# Mutating a nanobody against YedF

The target is the sulfurtransferase-like selenium metabolism protein YedF, from Bacillota.

Target sequence: MKKVIDARGLSCPQPVVLTKKALEGVEINEVLTIVDNLTALENVSRMVKTLQLESVVDEKEGEYYINIFKDEGLQGKDEKETLEGNTVILIGSNVLGSGDDKLGAALMKSFLYTLTQMEGEIKCAIFMNSGVLLTTAGSELIEHLQVLAEQGTEILSCGTCLDFYNVSNKLAVGTVTNMYTITEKLLHAGRVLSF

Starting nanobody, numbered sequentially like the target: QVQLQESGGGLVQAGGSLRLSCVASGRISSSYSMVWFRQAPGKERKFVAAIYSGGPDYAESVKGRFTISRDNAKNTVHLQMNSLKPEDTAVYYCHSNHRYKPGFYWGKGTQVTVSS

The predicted pose of the binder on its target:
Amino acid sequence: MKKVIDARGLSCPQPVVLTKKALEGVEINEVLTIVDNLTALENVSRMVKTLQLESVVDEKEGEYYINIFKDEGLQGKDEKETLEGNTVILIGSNVLGSGDDKLGAALMKSFLYTLTQMEGEIKCAIFMNSGVLLTTAGSELIEHLQVLAEQGTEILSCGTCLDFYNVSNKLAVGTVTNMYTITEKLLHAGRVLSF
Amino acid sequence: QVQLQESGGGLVQAGGSLRLSCVASGRISSSYSMVWFRQAPGKERKFVAAIYSGGPDYAESVKGRFTISRDNAKNTVHLQMNSLKPEDTAVYYCHSNHRYKPGFYWGKGTQVTVSS
């Protein structure tokens, strides 16, 4: 049975609470939750991921349609995470290291290229501050980051930072995130490498 | 899932104009970034122009000469290229990335050749 939760216009924590309640229904095997802002989308998606359920998100006219499935993806797929496979990289600058910026830019390019040669080592790469200049159009590193994404690395960019640099319209790889998600990723990582 | 198809490339004399189009097979909304890149032979892809609900943005080398626009009813993004120069010669790629769900998409590219 499918249940529809229209959570547009509702403030935190109502979209998550209503969705979780619907998922607890005995005969419910699919929930559609509709939200109208990024915070609600992220919070509902987080709860779904914590419950290890499959979901599909569709965006339509500034609204997000989150389809959540209770009976899918429970076996056969490698959905499990190990502590060894849960490395999170935090990239807080468009250059690697403090010193000469030209050298730091070259080092960052070399570093990200090298990561593409080490498949499966990095679960998530988080970009903050000037680091968001690397995930947006104009960066020489977009194709390296796209290879990482294709290899399964989650690419996340700080939304506030994208706005600050006026590059929100140019995000070319990965998705927008916020400080809550960033903090949770860092706290739950098996290992954090900060640059 | 989105598939992108570019068209409108060709051979043109310096100072001339071309209009590129990128048609998406899926609905493109304000949450998709729509970006034109270009790639000269042997070079890396470089940003040209971007558009979404907040308006257009351009690489410095094309400001005042290129105009990006979006027709949501036809799922199409256009790049009007005026005052073309030989250094504009490249394969032009349409690119899209959704800001809130995973996935990025490239078109197959359309060749623009500007003769001197």

All structures and binding effects described here are computed, not measured.

## Step 1: Arg27Lys

Arg27, in the binder's CDR1, has no steady contact with the target. With Arg27Lys, the binder is predicted to grip the target about the same. Lysine finds no lasting partner either, and the small packing gains elsewhere make no evident difference. The starting design remains the running best.

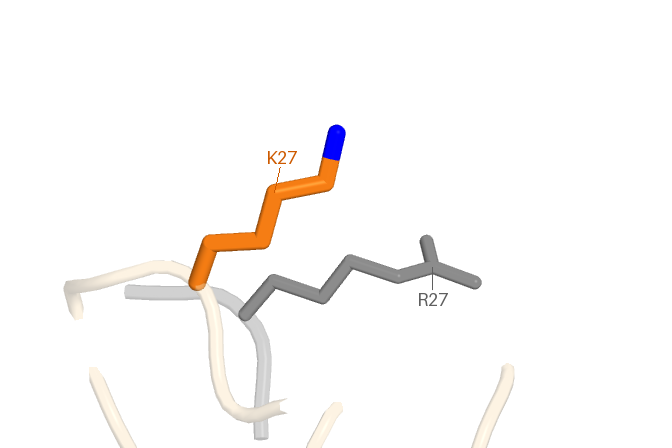
Arg27Lys, with no target residue near enough to draw; close-ups show the old side chain in gray, the new in orange and target residues in blue. Dashes in these pictures mark polar contacts in a single prediction; the text goes by what most predictions agree on, which may be fewer bonds.

## Step 2: Arg99Tyr

Arg99, in CDR3, rests against the target's Val176, and their backbones share a hydrogen bond. As far as predicted binding goes, Arg99Tyr is detrimental. Tyrosine keeps the backbone bond, but its ring lies against the target's Asn169 and Leu171 instead, hydrogen bonding to the Asn169 backbone. These contacts apparently cannot replace arginine's reach and charge, so Arg99 stays.

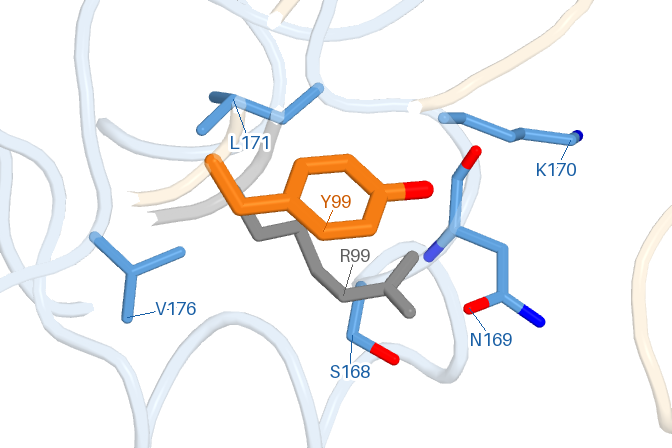
Arg99Tyr beside target residues Asn169, Leu171 and Val176.

## Step 3: Phe104Asp

Phe104, in CDR3, lies against Gln146 and Glu150 on a target helix. If Phe104Asp is introduced, the computed verdict for binding is severe impairment. The variant cannot be placed reliably on the target. Losing the broad ring is a likely cause, and a negative charge near the target's Glu150 may add to the cost. Phe104 is kept.

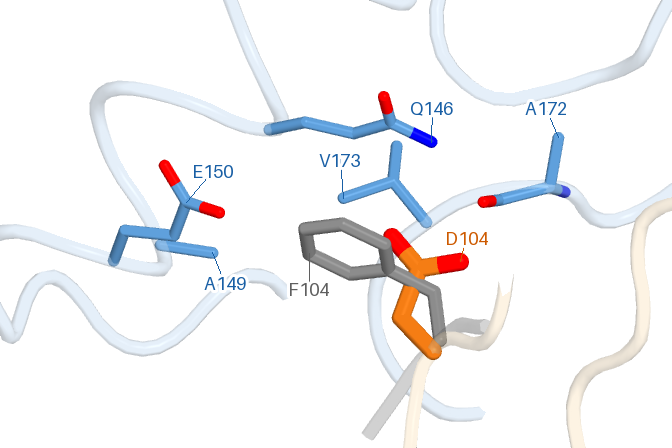
Phe104Asp overlaid on the earlier pose, near target residues Gln146 and Glu150.

## Step 4: Ser33Tyr

Ser33, in CDR1, hydrogen bonds to the backbone of the target's Leu171. What Ser33Tyr does to modelled binding is weaken it greatly. No dependable pose emerges, so any explanation is tentative, but tyrosine may be too long to fit against this target loop. The mutation is dropped.

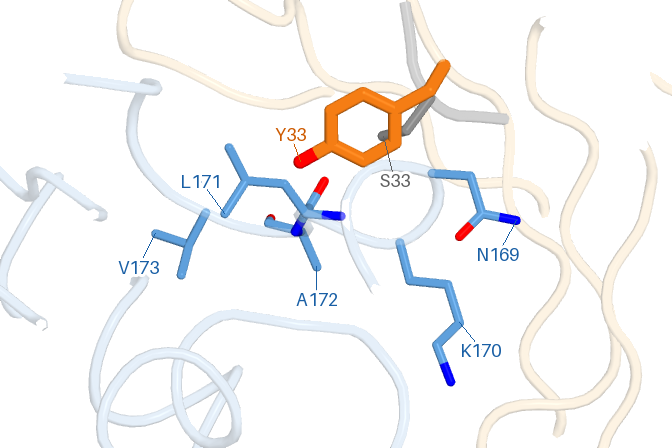
Ser33Tyr overlaid on the earlier pose, beside target residues Asn169 to Val173.

## Step 5: Phe104Asn

This step swaps the binder's ring that covers the target's Gln146 and Glu150 for a small, neutral amide. According to the prediction, Phe104Asn makes the binder far worse at holding the target. Again the pose is uncertain. Since asparagine is uncharged, repulsion alone is unlikely to explain the aspartate result, and the shared problem is probably the missing ring. The running best is unchanged.

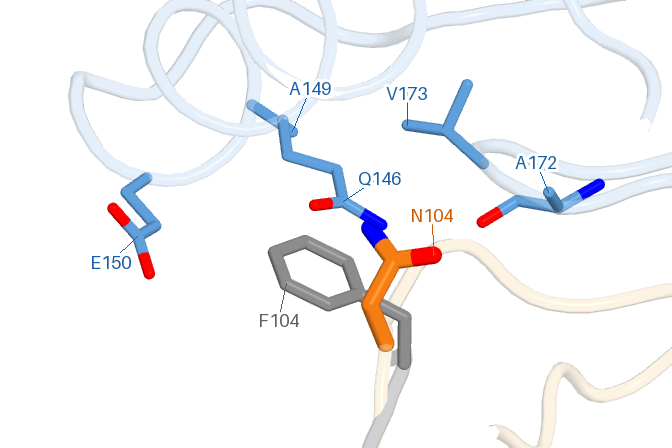
Phe104Asn overlaid on the earlier pose, near target residues Gln146, Ala149 and Glu150.

## Step 6: Arg99Asn

Here the arginine lying along the target's Val176 becomes a much shorter polar residue. With Arg99Asn, the binder is expected to bind far less strongly. The prediction settles on no trustworthy arrangement. Any replacement here could in principle make the backbone hydrogen bond, so the loss suggests that arginine's side chain matters, and it is retained.

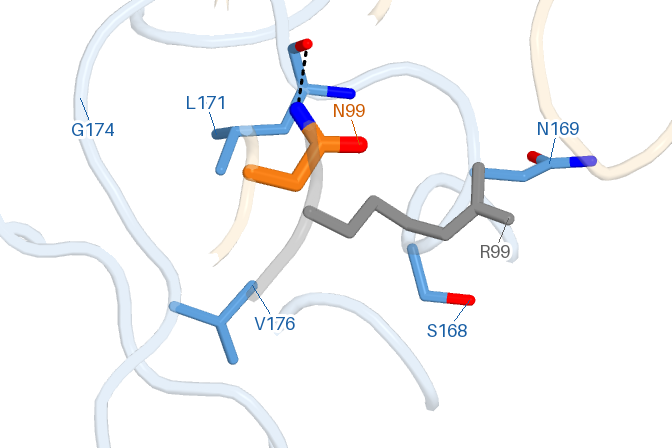
Arg99Asn with target residues Ser168, Asn169 and Val176.

## Step 7: Val35Phe

Val35, in CDR1, only grazes the target's Ala137. With Val35Phe, the binder is predicted to grip the target far better. The ring meets the target's Ala137, Lys170 and Ala172, probably filling space that valine leaves empty. Alanines and the hydrocarbon stem of a lysine make good neighbors for a nonpolar ring.

The pose also shifts. The binder's Gly54 and Gly55 gain backbone hydrogen bonds to the target's Asn169, and Arg99 gains hydrogen bonding to the target's Ser168. Meanwhile, the binder's Ser33 loses its hydrogen bond and His95 loses its packing against the target's Ala172. This variant becomes the running best.

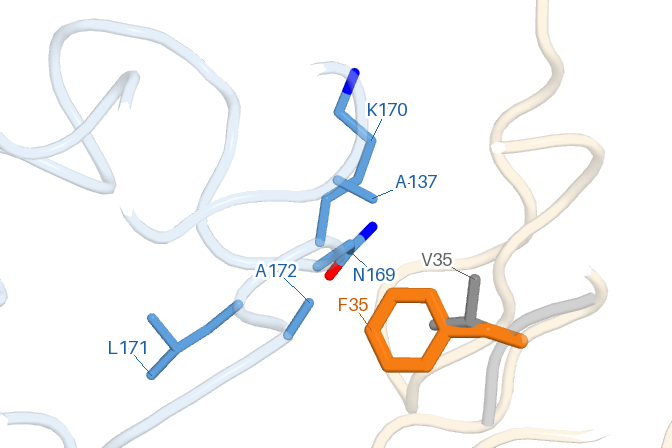
Val35Phe, with the old binder overlaid on the new pose, near target residues Ala137, Lys170 and Ala172.

## Step 8: Arg99Phe

Arg99 now hydrogen bonds to both the side chain and backbone of the target's Ser168, while still holding Val176. For predicted binding, Arg99Phe is highly detrimental. Like tyrosine, phenylalanine keeps the backbone bond but settles against the target's Asn169 and Leu171. Its ring cannot make the Ser168 bonds, and the binder's Gly54 and Gly55 also let go of the target's Asn169. These losses plausibly explain the drop, and Arg99 stays.

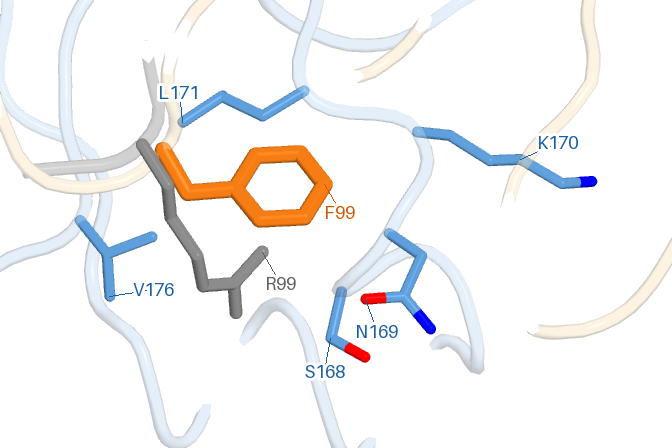
Arg99Phe among target residues Ser168, Asn169, Leu171 and Val176.

## Step 9: Phe104Leu

Phe104 still covers the target's Gln146 and Glu150. If Phe104Leu is introduced, the computed verdict is a large impairment of binding. Leucine touches the target's Ala149 and Glu150 but leaves Gln146. Some contacts form elsewhere, but the binder's Arg45 loses its salt bridge to the target's Glu143, and Phe35 loses touch with the target's Lys170. Being nonpolar seems insufficient here without a broad, flat ring, so Phe104 remains.

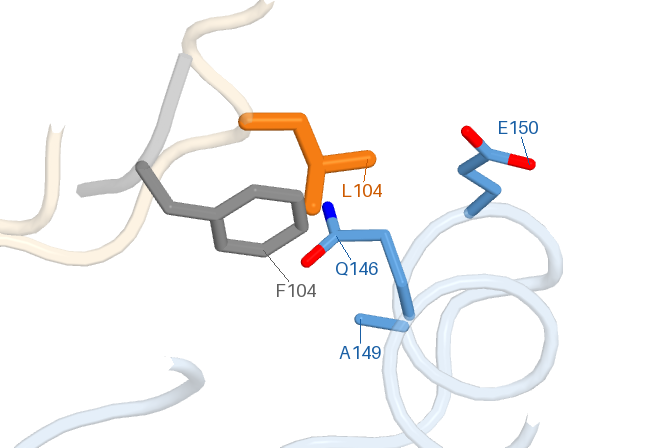
Phe104Leu, with the old binder overlaid on the new pose, beside target residues Gln146, Ala149 and Glu150.

## Step 10: Gly55Ser

Gly55, in CDR2, hydrogen bonds through its backbone to the target's Asn169. What Gly55Ser does to modelled binding is strengthen it. Serine keeps that bond while the neighboring Gly54 loses its own, so the contacts do not explain the gain. Serine may steady the loop, being less flexible than glycine. It joins Phe35 in the running best.

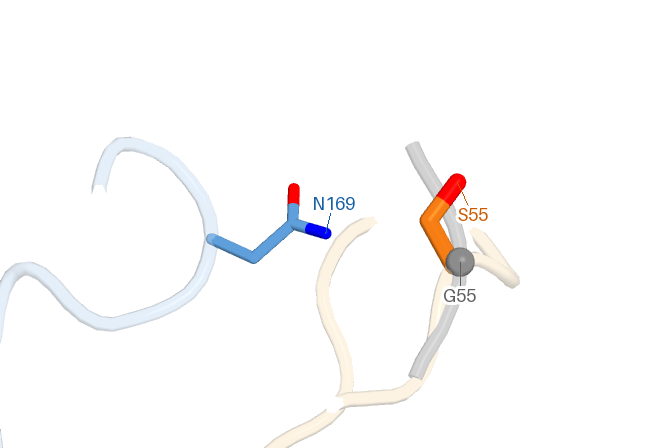
Gly55Ser, with the old binder overlaid on the new pose, next to the target's Asn169.

## Step 11: Tyr52Phe

Tyr52, in CDR2, leans on the target's Asn169. According to the prediction, Tyr52Phe makes the binder no better or worse at holding the target. Phenylalanine makes the same contact, suggesting that the hydroxyl contributes little. The running best keeps Tyr52.

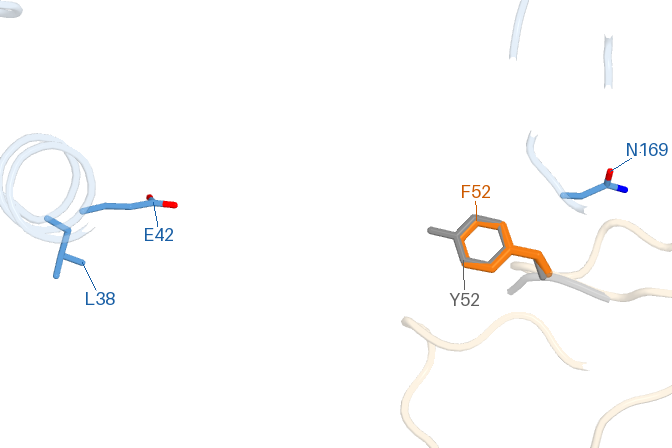
Tyr52Phe with target residues Leu38, Glu42 and Asn169.

## Step 12: Ser33His

Since the pose shifted, the binder's Ser33 only brushes the target's Asn169 and Leu171. With Ser33His, the binder is expected to bind more strongly. Histidine hydrogen bonds to the backbones of both residues and nestles against them and Lys170. The binder's Phe35 and Tyr100 gain contact with the target's Leu171 and Val176, respectively, although Phe47 loses contact with the target's Lys170.

A compact polar ring seems able to reach backbone groups that serine now misses. Tyrosine may have been too large, though it was tried before the pose shifted. His33 is carried forward.

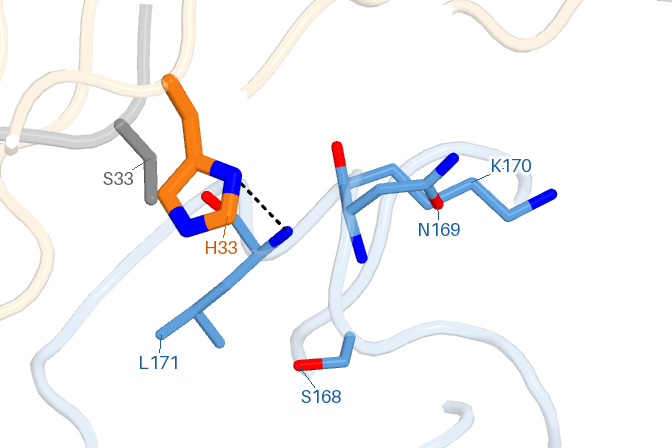
Ser33His against target residues Asn169, Lys170 and Leu171.

## Step 13: Tyr100His

Tyr100, in CDR3, sits against the target's Leu38, Tyr64 and Val176. With Tyr100His, the predicted grip is about the same. Histidine gives up those contacts and merely skims the target's Thr175. The contacts do not explain why this costs so little, but the patch may be dispensable. Tyr100 stays.

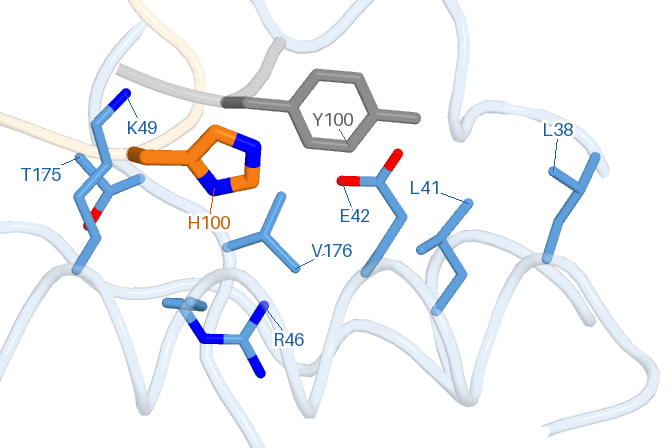
Tyr100His near target residues Leu38, Thr175 and Val176.

## Step 14: Phe35Ser

The binder's Phe35 now touches the target's Ala137, Lys170, Leu171 and Ala172. As far as modelled binding goes, Phe35Ser is detrimental. Serine makes no steady contact. The binder's Phe37, His95 and Asn97 pick up some of the abandoned surface, apparently without making up for the ring. As with valine, a small side chain probably leaves this space underfilled, so Phe35 is retained.

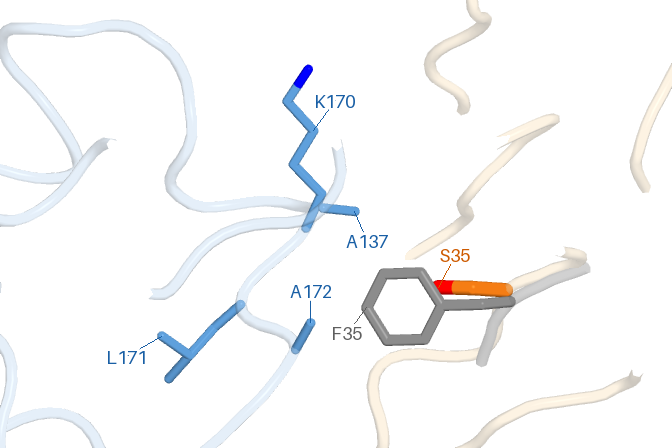
Phe35Ser facing target residues Ala137, Lys170, Leu171 and Ala172.

## Step 15: Arg99Trp

Arg99 still links the target's Ser168 and Val176. If Arg99Trp is introduced, the computed verdict for binding is severe impairment. No credible pose is found. A bulky, rigid ring probably cannot mimic a long, flexible chain with a charged, hydrogen-bonding tip, in keeping with the other replacements here. The running best stands.

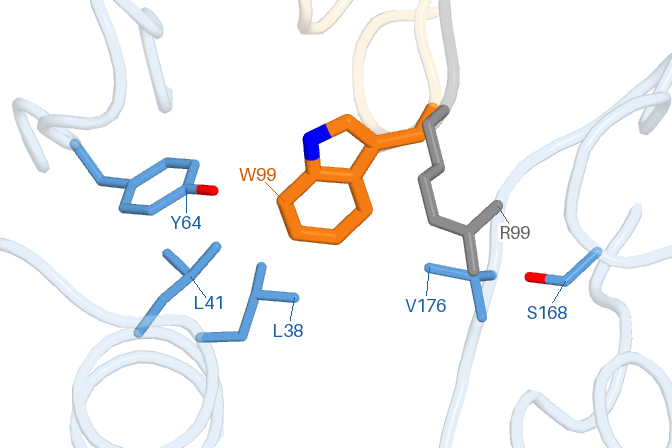
Arg99Trp overlaid on the earlier pose, near target residues Tyr64, Ser168 and Val176.

## Step 16: Arg27Lys

In the running best, Arg27 now forms a salt bridge with the target's Glu61. What Arg27Lys does to predicted binding is leave it essentially as is. Lysine has no steady contact, so the bridge seems to add little, as is common for charge pairs exposed to water. Arg27 is kept.

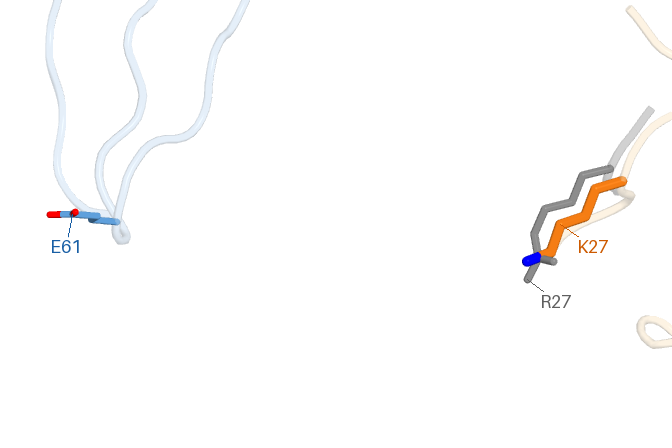
Arg27Lys near the target's Glu61.

## The resulting design

The best design overall carries Ser33His, Val35Phe and Gly55Ser. It is predicted to bind far better than the starting nanobody, and its interface is modelled with confidence.

Final sequence: QVQLQESGGGLVQAGGSLRLSCVASGRISSSYHMFWFRQAPGKERKFVAAIYSGSPDYAESVKGRFTISRDNAKNTVHLQMNSLKPEDTAVYYCHSNHRYKPGFYWGKGTQVTVSS

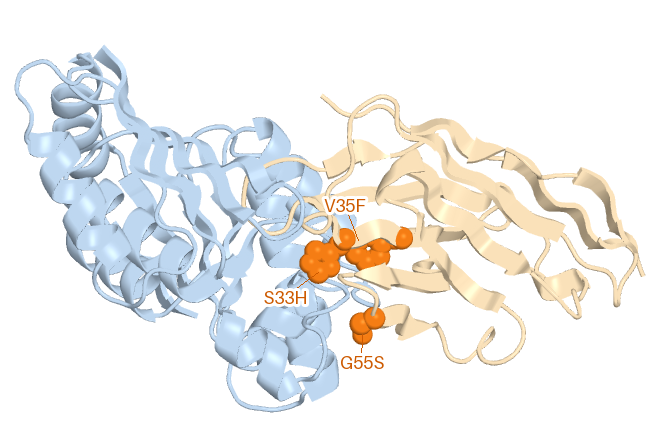
The whole final complex, with the target in pale blue, the binder in pale orange and side chains that differ from the start as orange spheres.

## What this target wants from a binder

The predictions favor a binder that closely follows the target's stretch from Ser168 to Val176. On the binder, that means phenylalanine at 35 to fill the space beside the target's Ala137 and Ala172, histidine at 33 to reach the target's backbone, and arginine at 99 to span the target's Ser168 and Val176. Serine is preferred to glycine at 55. On the neighboring target helix, Gln146 and Glu150 appear to need the broad ring of the binder's Phe104.

The binder's Glu44, Arg45 and Asp57 form salt bridges with the target's Lys109, Glu143 and Lys170, respectively, while its His95, Asn97 and Trp106 supply hydrogen bonds. None of these was mutated, so their importance is untested. Binder positions 27, 52 and 100 tolerate the conservative changes tried.

The predictions argue against small side chains at binder position 35, tyrosine at 33, aromatic rings or asparagine at 99, and aspartate, asparagine or leucine at 104.